Researcher: This site mixes acidic and basic side chains with small nonpolar patches, so a binder has to make close contact without stranding a charge. The target is DOPA 4,5-dioxygenase from Babjeviella inositovora NRRL Y-12698, possibly just one domain of it, and the binder is a nanobody.

Target sequence: MSAETAHTTFFGNIEAYDVHVYYDNDNPGEKQFALDLHESFKTELADLVAKGDIRLLKFIDHSVGPHPTGMFKVDLRTTEAFVRAVPFFQISHGNLSVLIHPISDQGDLADHTKHALWLGEKQPLLLHVLK

Starting nanobody: EVQLVESGGGLVQPGGSLRLSCAASGFSFIGRPVAWFRQAPGKEREFVAESNPDGDTEYGASVVGRFTMSRDDSKNTVYLQMNSLRAEDTAVYYCAAPGSPSSRFRLPYWGQGTLVTVSS

Modeller: Every structure and outcome here comes from computation, with nothing measured by experiment. Numbering runs sequentially along each chain, without an antibody scheme. Each trial makes its replacements in the incumbent, the best design so far.

Researcher: Is the variant with S103->T, L107->I and Y109->D, all in the binder's CDR3, worth pursuing for binding?

Modeller: No, it is predicted to bind worse. Two replacements add branching near the backbone, and the third trades an aromatic ring for an acid. Neither this variant nor the starting design has a reliable placement on the target, so contacts cannot explain the decline.

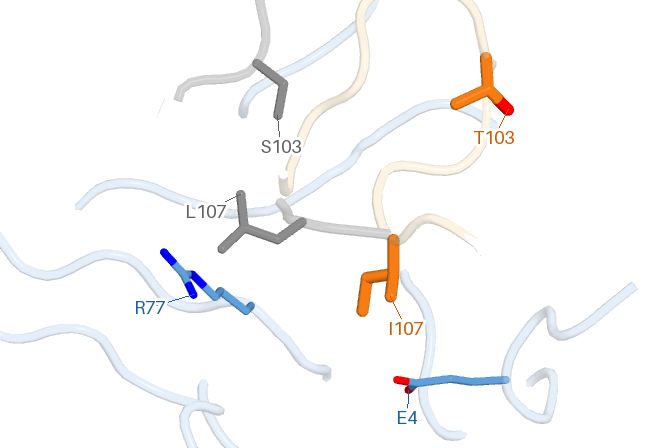
S103->T and L107->I near target E4 and R77, with the old binder laid onto the new pose; old side chains are gray, new ones orange and target residues blue. In every panel, a dashed line is a polar contact in that particular model; the discussion ignores those that don't recur across predictions.

Researcher: Are P108->R and Y109->F, also in CDR3, likely to be harmful to binding?

Modeller: Yes, likely harmful by the prediction. They swap a rigid proline for a flexible cation and remove a hydroxyl, but the binding position stays too uncertain to suggest a cause.

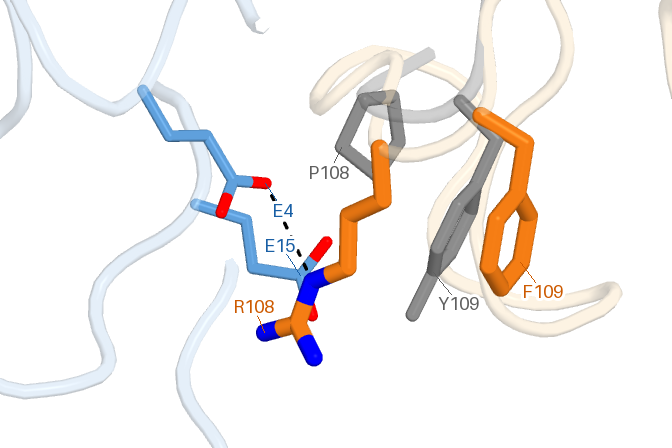
P108->R and Y109->F near target E4 and E15, with the old binder laid onto the new pose.

Researcher: Do S103->D and F105->Y in CDR3 confer improved recognition of the target?

Modeller: No, predicted recognition is about the same, and the start remains the incumbent. There is now a pose to read, though. Binder Y105 lies against target E15, A16, D75, R77 and I103, with hydrogen bonds to D18 and K73 and a backbone hydrogen bond to E15. Binder D103 puts its negative charge near that same E15, and repulsion may cancel what the tyrosine offers.

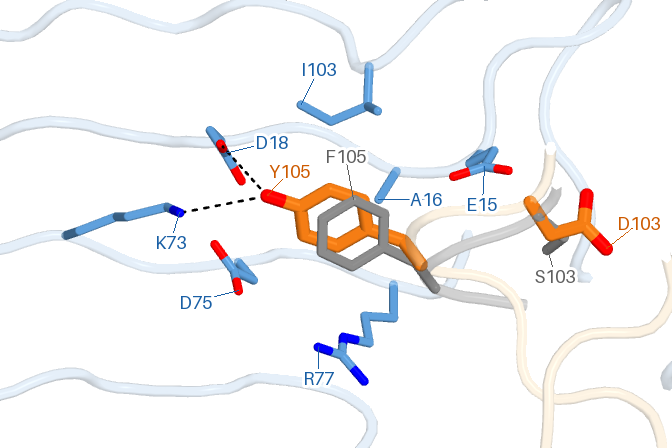
F105->Y and S103->D with target E15, A16, D18, K73, D75, R77 and I103.

Researcher: Are R104->E and Y109->R in CDR3 something I'd regret ordering, binding-wise?

Modeller: Probably; predicted binding gets worse. The pair reverses one charge and adds a positive one further along the loop. With no dependable pose before or after, I cannot tie the loss to a contact.

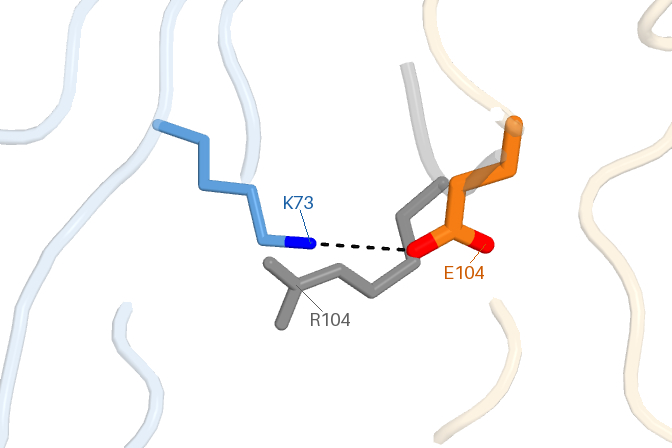
R104->E near target K73, with the old binder laid onto the new pose.

Researcher: Is the CDR3 combination S103->H, R106->H and L107->V worth pursuing?

Modeller: No, the models have it binding worse. Two imidazole rings and a shorter hydrophobic side chain still leave the nanobody without a settled position, so the reason is unclear.

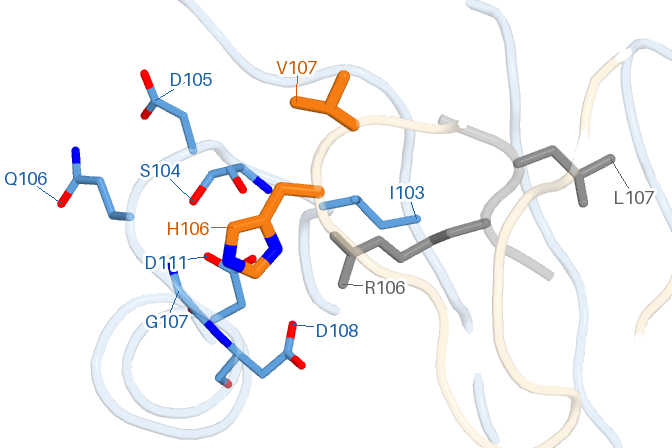
R106->H and L107->V near target residues I103 to D108 and D111, with the old binder laid onto the new pose.

Researcher: Are S103->F and R104->K likely to hurt binding?

Modeller: No, they are predicted to help, and this becomes the incumbent. The nanobody now adopts a defined pose, with its F103 resting on target N13 and E15, while its K104 makes no consistent contact. A phenyl ring can cover the carbon portions of polar side chains without bringing another charge. That makes F103 the plausible contributor, although the two replacements arrive together.

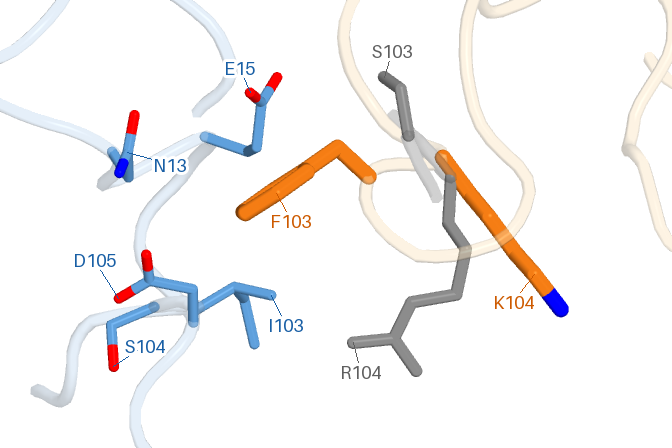
S103->F and R104->K with target N13, E15, I103, S104 and D105.

Researcher: Does E50->Y in CDR2, with F105->L and R106->N in CDR3, improve recognition?

Modeller: No, predicted recognition worsens sharply, and the pose becomes unreliable. In the incumbent, binder E50 forms salt bridges with target R55 and R77. Binder F105 sits against target E15, A16, R77 and I103, and binder R106 against target T9 and E15. Losing the acid, the ring or the long cation could each matter.

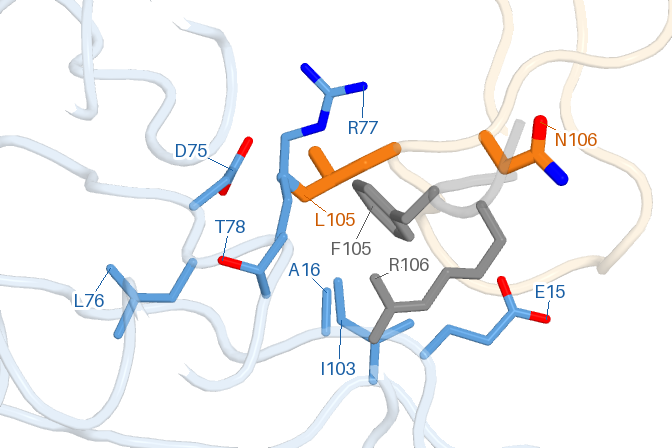
F105->L and R106->N with target E15, A16, D75 to T78, and I103.

Researcher: Would I regret ordering F103->S with L107->Y?

Modeller: Probably; binding is expected to be far worse, and no trustworthy pose remains. Serine removes the ring that covers target N13 and E15, while tyrosine enlarges a residue that only grazes target E4. This fits a useful role for binder F103 without isolating it.

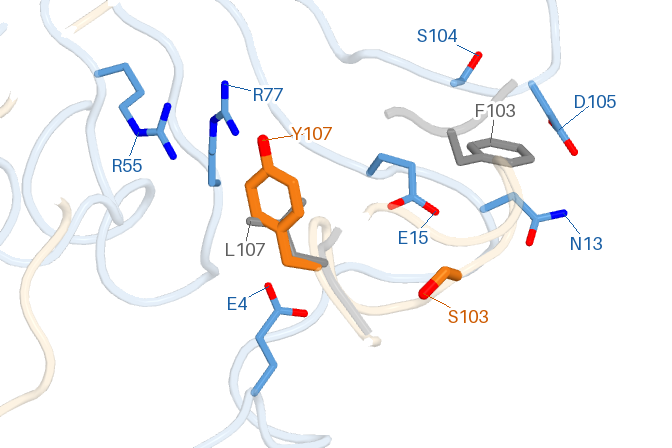
F103->S and L107->Y near target E4, N13 and E15, with the variant laid onto the earlier design's pose.

Researcher: Is R106->G with L107->F worth pursuing for binding?

Modeller: No, it is predicted to bind much worse, with no clear placement. Glycine removes the side chain lying against target T9 and E15 and may loosen the loop. The bulkier ring at binder position 107, where leucine just brushes target E4, could also be responsible.

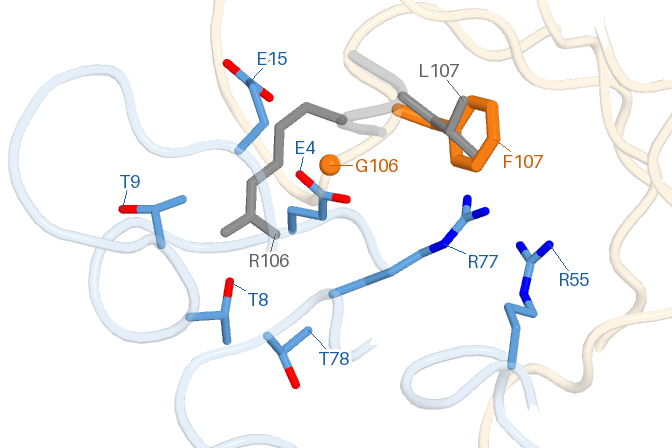
R106->G and L107->F near target E4, T9 and E15, with the variant laid onto the earlier design's pose.

Researcher: Are E58->Q in CDR2 and R106->A likely to be harmful?

Modeller: Yes, very harmful in the prediction, which no longer places the binder with confidence. Glutamine keeps the shape of binder E58 but lacks the charge for its salt bridge with target R55. Alanine gives up the arginine's long reach to target T9 and E15. Either loss might explain it.

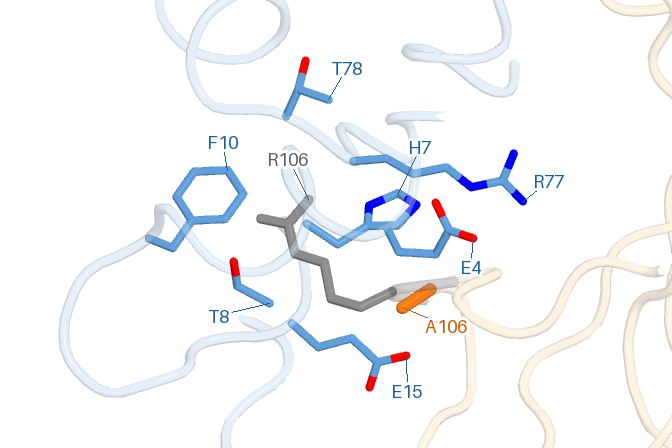
R106->A with target E4, H7, T8, F10, E15, R77 and T78.

Researcher: Do S102->R and F105->Y in CDR3 confer improved recognition?

Modeller: Yes, modelled recognition improves, and both are carried forward. Binder R102 lightly touches target E15, where serine has no lasting contact. Binder Y105 keeps the phenylalanine's packing on target E15, A16, R77 and I103 and gains a backbone hydrogen bond to E15. The same tyrosine brings no net gain alongside D103, so the charge near target E15 may matter, though the designs differ elsewhere too.

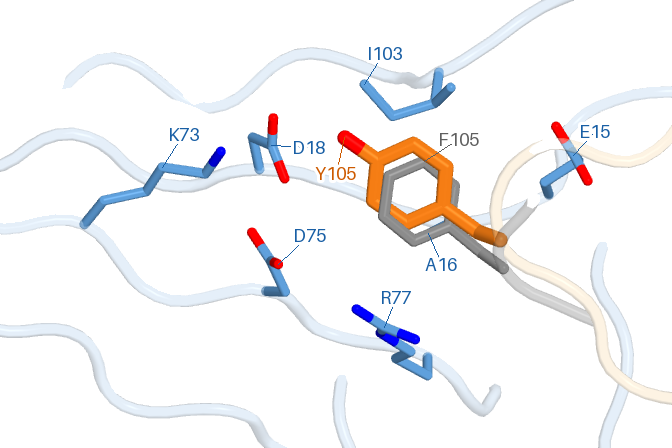
F105->Y with target E15, A16, D18, K73, D75, R77 and I103.

Researcher: Would I regret ordering I30->S and P33->L in CDR1 with P108->D in CDR3?

Modeller: No, predicted binding improves, making this the incumbent. Binder L33 gains a glancing contact with target R77, position 30 has no steady partner either way, and position 108 loses a faint touch on target A3. Binder Y105 and R106 stop packing on target E15, and R106 loses a salt bridge to target E4. These contacts do not explain the gain; removing two prolines may let the loops settle differently.

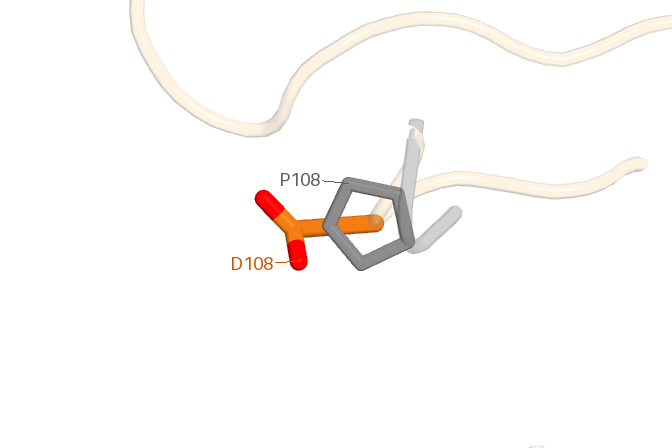
P108->D, with no target residue close enough to be drawn.

Researcher: Is the variant with F103->S, K104->R and D108->R worth pursuing?

Modeller: No, it is expected to bind worse. Binder S103 hydrogen-bonds to target E15 in place of the ring's packing, position 104 keeps its backbone hydrogen bond to E15, and R108 skims target E4. Binder R106 gains hydrogen bonds to the backbone of target F10 and G12, but binder Y105 stops packing on target D75. The added polar contacts may not repay the lost aromatic packing.

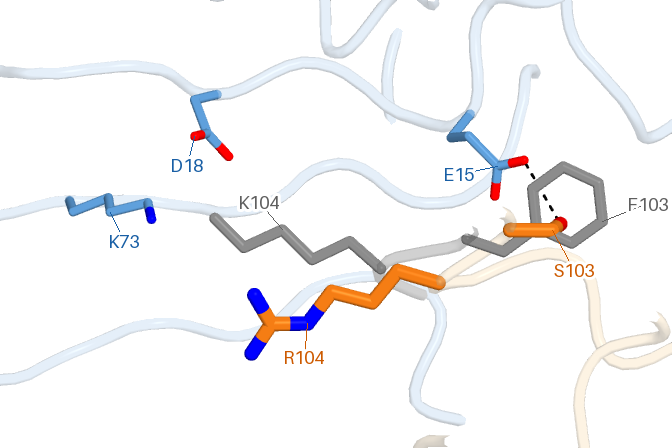
K104->R and F103->S with target E15, D18 and K73.

Researcher: Are Y59->S in CDR2 and R102->Y likely to damage binding?

Modeller: Yes, the predicted damage is large. Binder position 59 loses a light contact with target R55, and position 102 still brushes target E15 but no longer D105. Such small changes hardly account for the drop, though removing a positive charge near two acids may contribute.

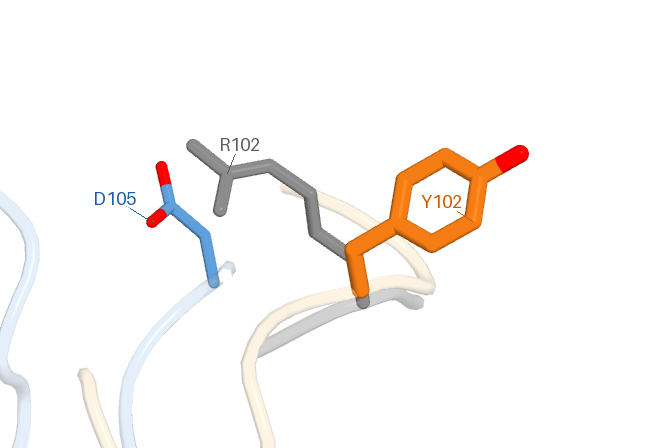
R102->Y with target D105.

Researcher: Do E50->Y and R106->K improve recognition of the target?

Modeller: No, computed recognition is far worse, and the pose is no longer dependable. Tyrosine cannot replace binder E50's salt bridges to target R55 and R77. Lysine keeps the charge of binder R106, which has a backbone hydrogen bond to target E15, but lacks its flat guanidinium group. I suspect the lost acid, yet both trials containing E50->Y also alter position 106.

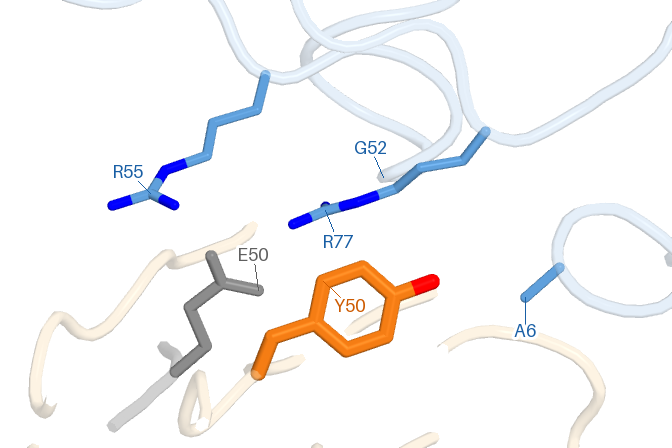
E50->Y with target A6, G52, R55 and R77.

Researcher: Are L33->Q and K104->N something I'd regret ordering?

Modeller: Probably; predicted binding falls a long way. Binder Q33 grazes target R77 as leucine does, but N104 only brushes target E15, where K104 makes a backbone hydrogen bond. Binder R106 loses its own backbone bond to E15 too. New packing of binder Y94 on target M1 and binder R106 on target T9 apparently cannot offset the weaker hold on E15.

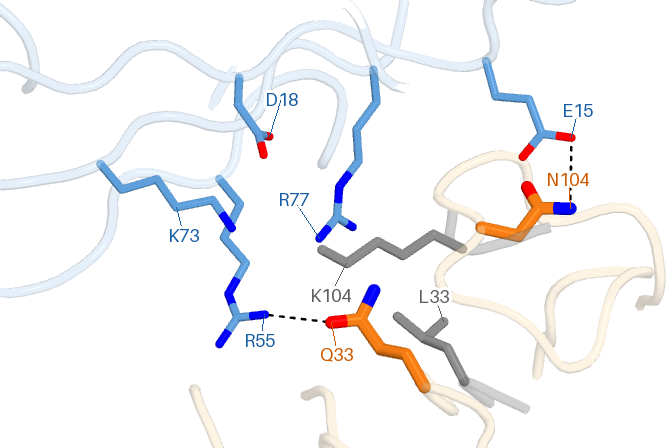
K104->N and L33->Q with target E15, D18, R55, K73 and R77.

Researcher: Which design is best overall?

Modeller: The incumbent carrying I30->S, P33->L, S102->R, S103->F, R104->K, F105->Y and P108->D. It is predicted to bind far better than the start, with moderate confidence in its interface.

Final sequence: EVQLVESGGGLVQPGGSLRLSCAASGFSFSGRLVAWFRQAPGKEREFVAESNPDGDTEYGASVVGRFTMSRDDSKNTVYLQMNSLRAEDTAVYYCAAPGSPRFKYRLDYWGQGTLVTVSS

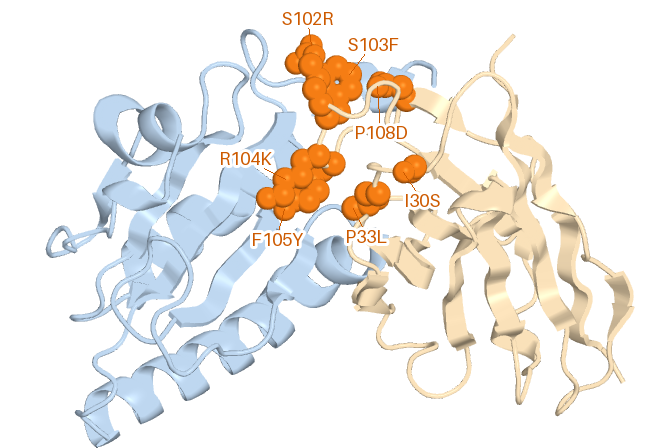
The whole final complex, with the target pale blue, the binder pale orange and side chains that differ from the start as orange spheres.

Researcher: What does this target want from a binder?

Modeller: The predictions favor a CDR3 gathered around target E15. Binder F103 packs against it, and K104, Y105 and R106 each make a backbone hydrogen bond to it. Binder Y105 also lies against target A16, D75 and R77 and hydrogen-bonds to D75. Binder E50 pairs with target R55 and R77. From the framework, E44 packs on target K51, while F47 rests on target G52 and R55 and bonds backbone to backbone with A50.

That suggests aromatic rings at binder positions 103 and 105, long cations at 102, 104 and 106, and acids at 50 and probably 58. The predictions argue against an acid beside target E15, neutralizing the acids that face target R55, replacing binder R106 or putting a ring at 107. Every trial changes several residues, so each individual preference remains an inference.